# Nanobody variants against a cupin domain-containing protein

The target is a cupin domain-containing protein from Alphaproteobacteria.

Target sequence: MVVASRSGAKLNMNIAALKEKLAADGFREIDVLEWEADRFNETHSHPYTARAYILSGTLTVDCGTEATTCGKGDEFTLEPNIPHTERAGPEGVKFVFGIKR

Starting nanobody, numbered sequentially along the chain: QVQLVESGGGLVQAGGSLRLSCAASRRNIYRYAIAWFRQAPGKEREFVAKIEWIPEITTYGDSVKGRFTISRDNAEYLVYLQMDSLKPEDTAVYYCAALRSKKNTTDESEFEYWGQGTQVTVSS

In silico complex, binder last:
């Protein structure tokens, strides 16, 4: 299921620390991604767990019955094989990303 | 920067199949969408197919939908174009191109890196 969460504590938005946190949690193919304003990714699924930490802008992930919008400081996690769409907000989105296969 | 090298082109009879490969030079390939374009003599370059690394989605041009399949091998940093049911009008130089993942477009003017191309010739 889509899990979008905001930590009760203020997230450290240091990119190196976020990459280390992803690696420690078993994620791979870690990097910083940036999508332009209003970028829309059509319905798809993937066989891996995806996790992202939003650095700026917003990202909306819609799983059909529920949509979650994450902004700066939010963590987003999506379990494998969940059909979904993605849309970057009006200011785009920048995030640290990793996958766990 | 990304370096792209195409392979697998050649001569094939109509109705046949051919598999093109695009090799990317860098491990950060997941920042890029990889697409195939083609250009026949005297014609404009035409979008054929595109695959995103992250997210993993595919897009096809209308003229090849149902006949061509784009896929990728993450471990090998390779993108393939499987071309089935080939027709003489598929004859063209096929180019592999890369688009930074910021945009989701098939407009060739937005693609930043291009390979040298590989010739596909389909005889009747």
């Amino acid at each position: 299921m889509v899990v979008a969460s905001r930590s009760g504590a203020k997230l450290n938005m240091n990119i190196a620390a976020l990459k280390e946190k992803l690696a420690a949690d078993g994620f791979r193919e870690i990097d910083v991604l940036e999508w332009e304003a209003d970028r829309f990714n059509e319905t798809h699924s993937h066989p891996y767990t995806a996790r992202a930490y939003i650095l700026s802008g917003t990202l909306t992930v819609d799983c059909g019955t529920e949509a979650t919008t994450c902004g700066k400081g939010d963590e987003f996690t999506l379990e494998p094989n969940i059909p979904h769409t993605e849309r970057a907000g009006p200011e785009g989105v920048k995030f640290v990303f990793g996958i766990k296969r | 920067q990304v370096q792209l090298v195409e392979s697998g082109g050649g001569l094939v009879q109509a109705g046949g199949s051919l598999r093109l490969s695009c090799a990317a030079s860098r491990r950060n390939i997941y920042r890029y969408a990889i697409a195939w374009f083609r250009q026949a003599p005297g014609k404009e370059r035409e979008f054929v197919a595109k695959i995103e690394w992250i997210p993993e989605i595919t897009t096809y041009g209308d003229s090849v939908k149902g006949r061509f399949t784009i896929s990728r091998d993450n471990a090998e940093y390779l993108v393939y174009l499987q071309m089935d049911s080939l027709k003489p009008e598929d004859t063209a130089v096929y180019y592999c191109a890369a688009l930074r993942s910021k945009k989701n477009t098939t407009d060739e003017s937005e693609f930043e890196y291009w390979g040298q191309g590989t010739q596909v010739t389909v005889s009747s």

All structures and outcomes here come from computation, so "better" and "worse" refer to predictions, not to measured affinities.

## CDR3 and CDR1 beside the target's acidic residues

The first variant put histidine in place of Lys102 in CDR3. The lysine packed against the target's Glu34 and Trp35, formed a salt bridge with Glu34, and made a main-chain hydrogen bond with Glu36. The variant was predicted to bind worse, so the starting design remained the current lead. His102 could not be placed reliably, but a short, mostly neutral ring may suit these glutamates less than a long cationic chain.

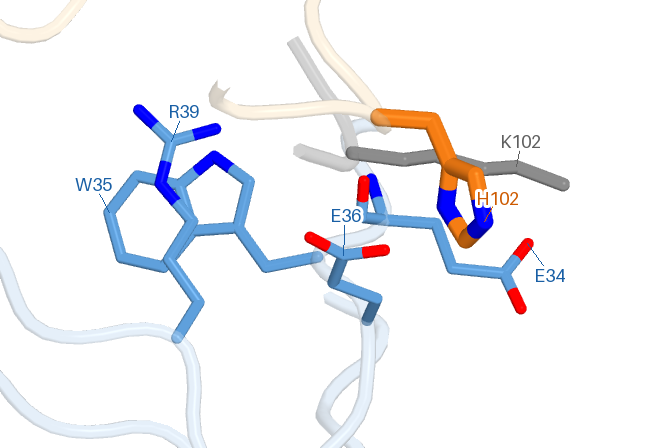
Histidine (new side chain, orange) in place of Lys102 (old side chain, gray), with the target's Glu34, Trp35, Glu36 and Arg39 in blue. The close-ups each come from a single predicted structure, whose polar contacts are dashed; only those that persist from model to model count as bonds in the text.

In CDR1, arginine was tried in place of Tyr30, which hydrogen-bonded to the target's Ile30 backbone and both bonded to and packed against its Asp31. Predicted binding was essentially unchanged, and the mutation was set aside. Arg30 only grazed the target's Glu29, forming no salt bridge. Elsewhere, the nanobody's Ile54 gained packing on Glu29, while its Lys103 lost a backbone hydrogen bond to the target's Arg39.

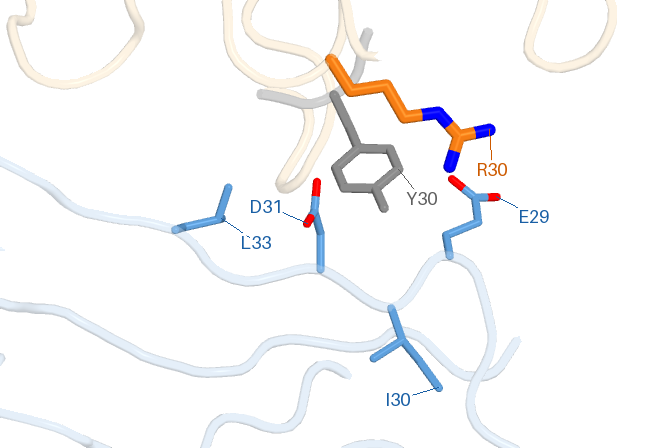
Arginine in place of Tyr30, with the target's Glu29, Ile30, Asp31 and Leu33.

## Around the target's Trp35 and Arg39

Next came arginine in place of Pro55, a CDR2 residue resting on the target's Trp35 and His44. The modelled interface improved greatly, and this variant became the current lead. Arg55 packed against the target's Leu33, Trp35 and Phe97, made a backbone hydrogen bond with Tyr48, and formed a salt bridge with Glu86. Arginine can lay its long stem along hydrophobic residues while pairing its tip with an acid, which probably outweighed the nearby positive charge of the target's Arg39.

Other contacts shifted too. The nanobody's Glu56 and Arg72 gained salt bridges with the target's Arg101 and Glu29, respectively. Its Ile57 traded packing on the target's Asn41 for His46, and its Tyr30 lost the hydrogen bond to Asp31.

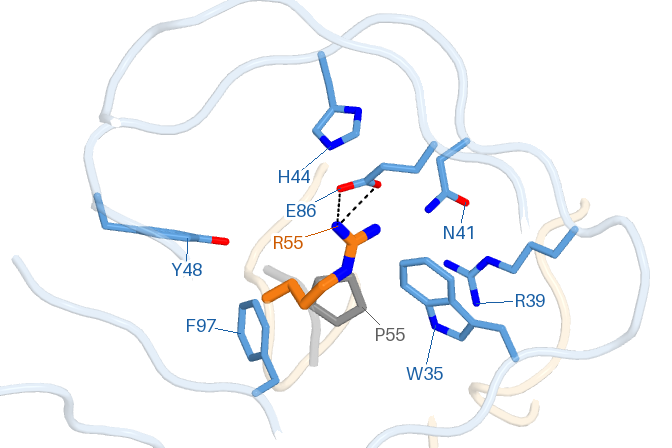
Arginine in place of Pro55, with the old binder laid onto the new pose, near the target's Trp35, His44, Tyr48, Glu86 and Phe97.

On this lead, histidine was put in place of Asn104 in CDR3. The asparagine packed on the target's Arg39 and hydrogen-bonded to the Phe40 backbone and to Asn41. The mutation was predicted to impair binding severely and was dropped. His104 kept the packing but neither bond, suggesting that its ring could not reproduce the geometry of the small amide.

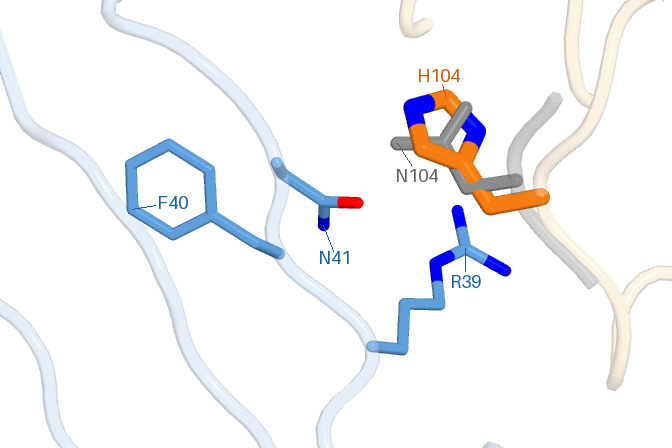
Histidine in place of Asn104, with the target's Arg39, Phe40 and Asn41.

## CDR1 and position 104 of CDR3

Another variant had leucine in place of Tyr30, which by now only brushed the target's Asp31. The modelled interface was about as good as before, and the lead stood. Leu30 made no lasting contact, so one loosely engaged residue had apparently replaced another.

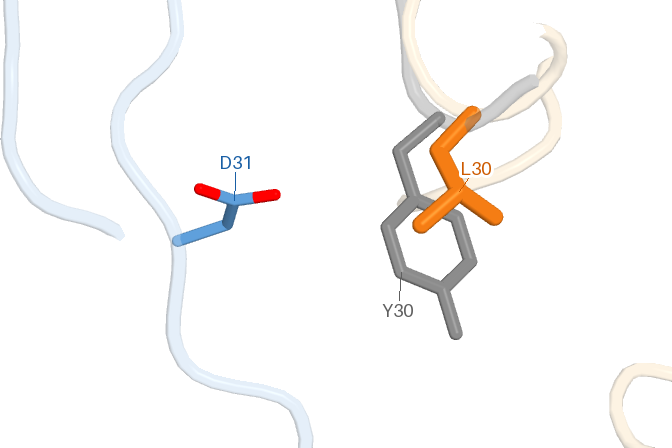
Leucine in place of Tyr30, with the target's Asp31.

Arginine was then tried in place of Asn104, with its packing on the target's Arg39 and its bonds to Phe40 and Asn41. This variant was predicted to bind far worse and was discarded. Arg104 packed on Arg39 and Asn41 and reached the target's Glu42 for a salt bridge, but the asparagine's hydrogen bonds disappeared. The nanobody's Lys103 also lost a salt bridge with the target's Glu36. The new ion pair seemingly could not make up for these losses.

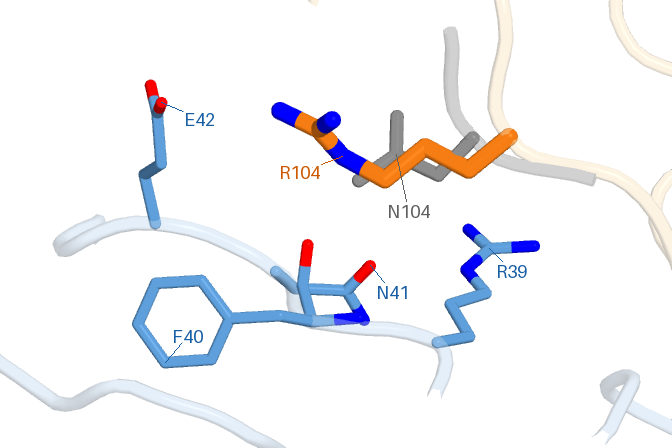
Arginine in place of Asn104, with the target's Arg39, Phe40, Asn41 and Glu42.

Lysine went in place of Arg31, a CDR1 residue with no persistent target contact in the current lead. Predicted binding hardly changed, and arginine was kept. The lysine found no steady partner either, as might be expected of a swap that preserved the charge at a loosely engaged position.

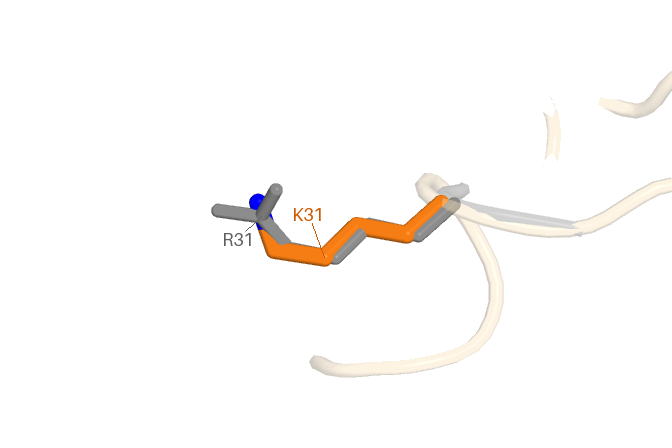
Lysine in place of Arg31, with no target residue close enough to be drawn.

Arginine in place of Tyr30 was tried again, now alongside Arg55, where the tyrosine barely reached the target's Asp31. The mutation was predicted to improve binding, and the variant carrying both arginines became the current lead. Arg30 formed salt bridges with the target's Glu29 and Asp31. The shift that accompanied Arg55 had probably brought this acidic patch within reach while leaving the tyrosine little to contribute. A mutation that is neutral in one background can be worth revisiting in another.

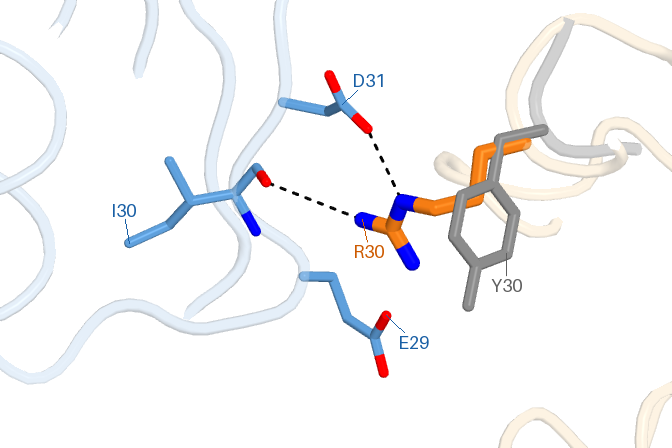
Arginine in place of Tyr30, with the target's Glu29, Ile30 and Asp31.

## CDR2 and CDR3 across the target's strands and loops

Tryptophan was put in place of Arg55, which lay on the target's Leu33, Trp35 and Phe97, bonded with Tyr48 and paired with Glu86. The modelled interface deteriorated sharply, so Arg55 stayed. Trp55 preserved the packing and the backbone bond and even reached the target's Phe95, but could not form the salt bridge. The nanobody's Arg30 and Asn74 also lost their bonds to the target's Glu29. Extra hydrophobic contact appeared to be a poor substitute for the charge.

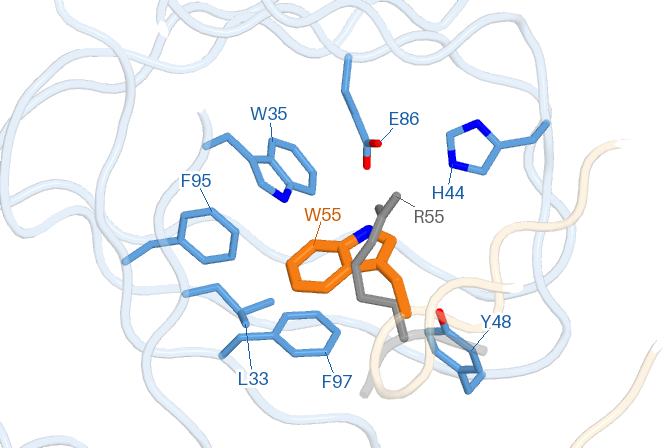
Tryptophan in place of Arg55, with the target's Leu33, Trp35, Tyr48, Glu86, Phe95 and Phe97.

Histidine in place of Asn104 was retested on the current lead, where the asparagine still packed on the target's Arg39 and bonded to Phe40 and Asn41. The variant was predicted to bind much worse and was not kept. Only the Arg39 packing survived at this position, and the nanobody's Arg30 lost its salt bridge with Glu29. The missing hydrogen bonds were the likely cause in both backgrounds.

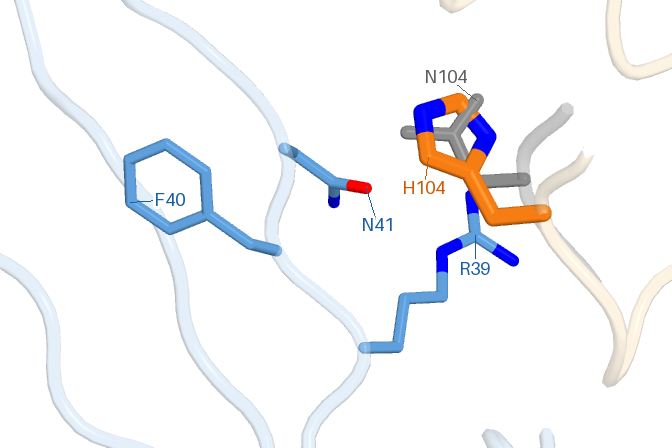
Histidine in place of Asn104 in the Arg30 and Arg55 background, with the target's Arg39, Phe40 and Asn41.

The next variant carried arginine in place of Lys102, whose only steady contact by then was the main-chain hydrogen bond with the target's Glu36. It was predicted to bind about equally well, leaving the lead unchanged. Arg102 kept that bond, packed on the target's Glu34 and Glu36, and formed a salt bridge with Glu34. Either long cation seemed acceptable, and the added contacts brought no clear benefit.

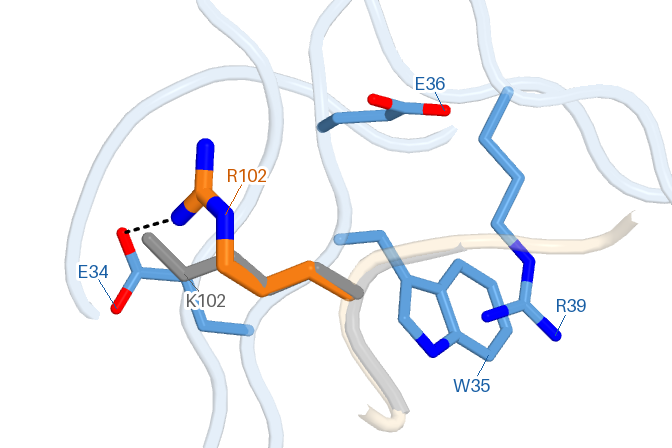
Arginine in place of Lys102, with the target's Glu34, Trp35, Glu36 and Arg39.

In CDR2, aspartate was tried in place of Glu56, the salt-bridge partner of the target's Arg101. The mutation was predicted to impair binding greatly and was rejected. Asp56 kept the bridge, and the nanobody's Arg55 gained a hydrogen bond to the target's His44, but Arg30 and Asn74 lost their bonds to Glu29. The shorter acid may have held its partner only by pulling the nanobody out of position.

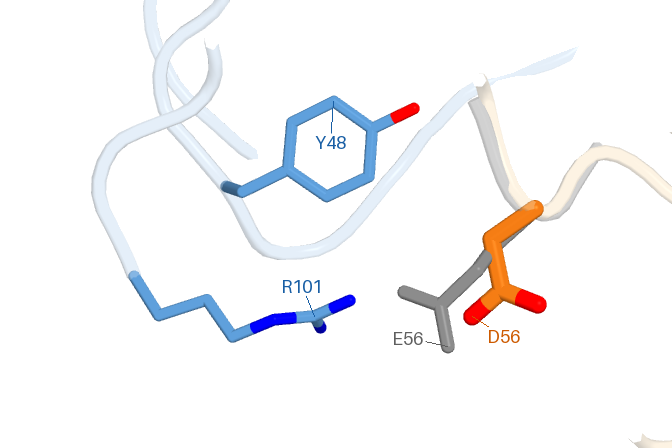
Aspartate in place of Glu56, with the target's Tyr48 and Arg101.

Valine was put in place of Ile54, which packed on the target's Asp31, Leu33 and Phe97. The modelled interface deteriorated markedly, and isoleucine was retained. Val54 touched the same residues, so its own contacts did not explain the size of the loss. The smaller side chain may have filled the space less snugly, and elsewhere the nanobody's Arg30 and Ile57 let go of the target's Glu29 and His46, respectively.

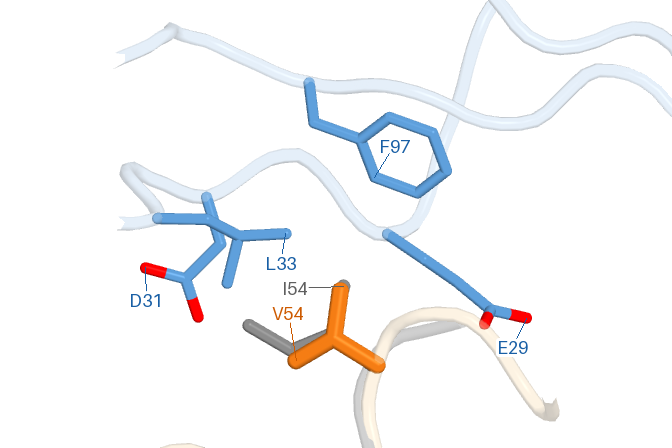
Valine in place of Ile54, with the target's Glu29, Asp31, Leu33 and Phe97.

Tryptophan in place of Asn104 brought a large ring to the position that touched the target's Arg39 and bonded to Phe40 and Asn41. This variant was predicted to bind far worse, and the lead stood. Trp104 packed only on Arg39, and the nanobody's Arg30 again lost Glu29. Like histidine and arginine, tryptophan was probably too large to make the amide's hydrogen bonds.

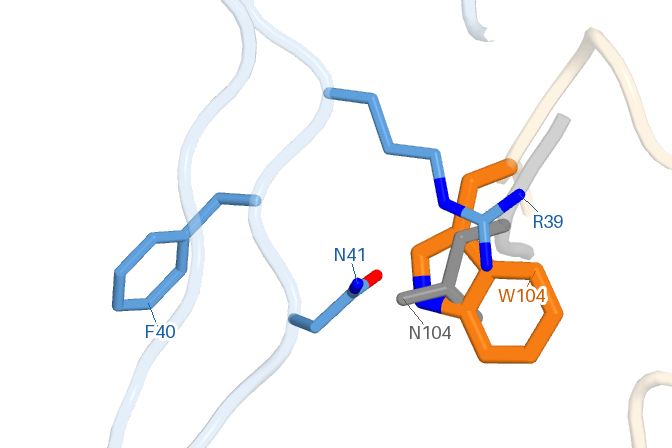
Tryptophan in place of Asn104, with the target's Arg39, Phe40 and Asn41.

## Positions 30 and 55 and their acidic partners

Tryptophan was also tried in place of Arg30, which formed salt bridges with the target's Glu29 and Asp31. The mutation was predicted to impair binding and was not carried forward. Trp30 merely skimmed Asp31, much as tyrosine had once Arg55 was present, suggesting that this patch rewarded charge over aromatic bulk.

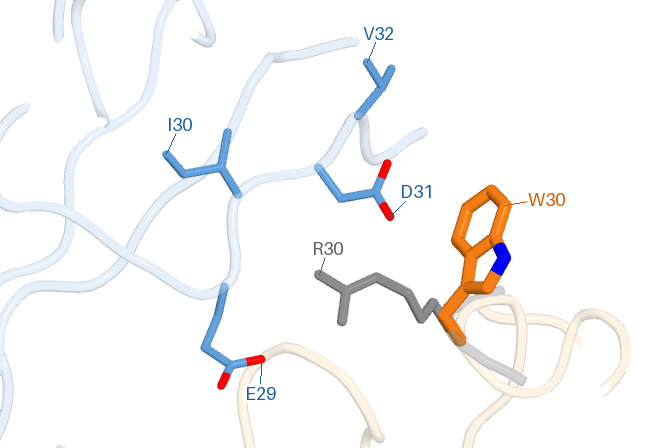
Tryptophan in place of Arg30, with the target's Glu29, Ile30, Asp31 and Val32.

Leucine went in place of Arg55, with its hydrophobic packing, its backbone bond to the target's Tyr48 and its salt bridge with Glu86. The modelled interface deteriorated greatly, so the lead was kept. Leu55 still packed on the target's Leu33, Trp35 and Phe97 and bonded with Tyr48, but offered Glu86 nothing. The nanobody's Arg30 and Asn74 lost their bonds to Glu29 as well. Packing alone again seemed insufficient.

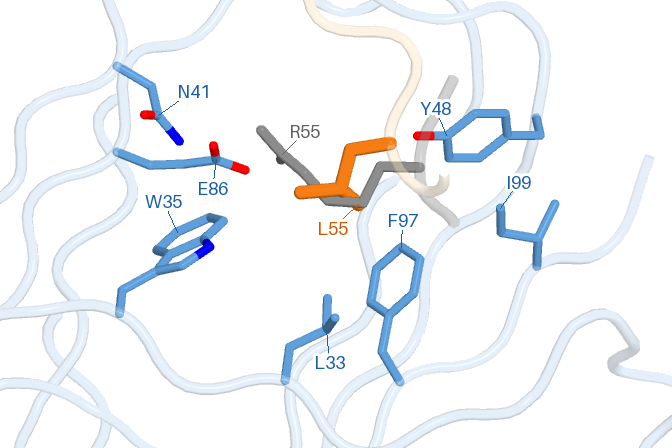
Leucine in place of Arg55, with the target's Leu33, Trp35, Tyr48, Glu86 and Phe97.

Tyrosine in place of Arg55 set a polar aromatic where the arginine had spanned the target's Leu33, Trp35, Phe97, Tyr48 and Glu86. The variant was predicted to bind much worse and was dropped. Tyr55 packed on Trp35, Glu86 and Phe97, kept the Tyr48 bond and hydrogen-bonded to Glu86. However, the nanobody's Arg30 and Arg31 lost salt bridges with the target's Glu29 and Asp31, respectively. A neutral hydrogen bond to Glu86 apparently could not replace the ion pair.

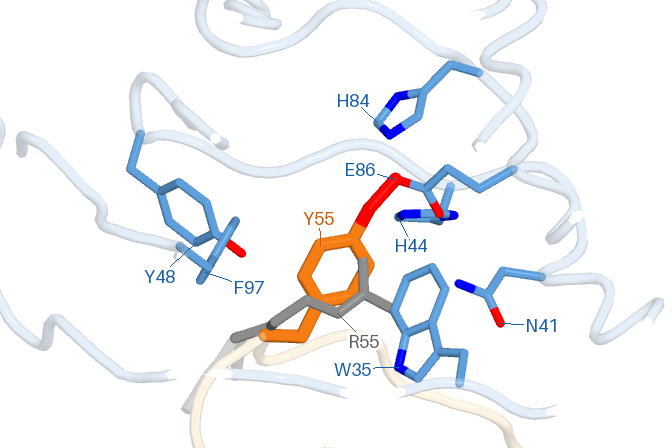
Tyrosine in place of Arg55, with the target's Trp35, Tyr48, Glu86 and Phe97.

## The interface as a whole

The best design carried arginine in place of both Tyr30 and Pro55. It was predicted to bind far better than the starting nanobody, and its interface was modelled with confidence.

Final sequence: QVQLVESGGGLVQAGGSLRLSCAASRRNIRRYAIAWFRQAPGKEREFVAKIEWIREITTYGDSVKGRFTISRDNAEYLVYLQMDSLKPEDTAVYYCAALRSKKNTTDESEFEYWGQGTQVTVSS

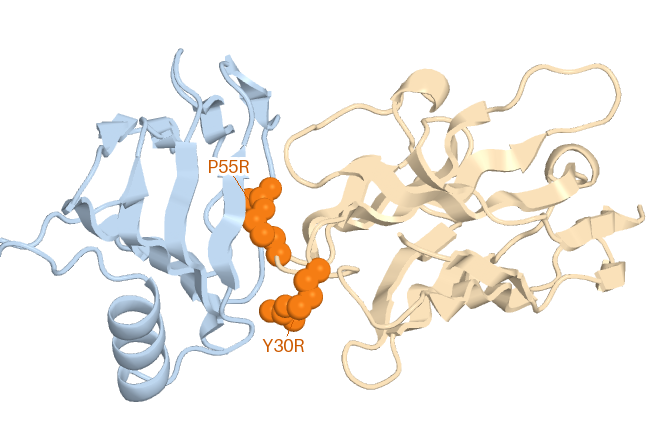
The whole final complex, with the target in pale blue, the nanobody in pale orange and the side chains that differ from the start as orange spheres.

The predictions favored a binder that combined hydrophobic packing with well-placed charges. At position 55 they favored arginine, which covered the target's Leu33, Trp35 and Phe97 while pairing with Glu86. With that in place, they favored arginine at position 30, facing the target's Glu29 and Asp31. Three original residues also appeared to carry the interface: Ile54 against the target's Leu33 and Phe97, Glu56 opposite its Arg101, and Asn104 bonded to its Phe40 backbone and Asn41. Positions 31 and 102 accepted either lysine or arginine.

The predictions argued against uncharged residues at 55 or 30, histidine at 102, shorter side chains at 54 or 56, and larger ones at 104, even when the replacement brought a new contact.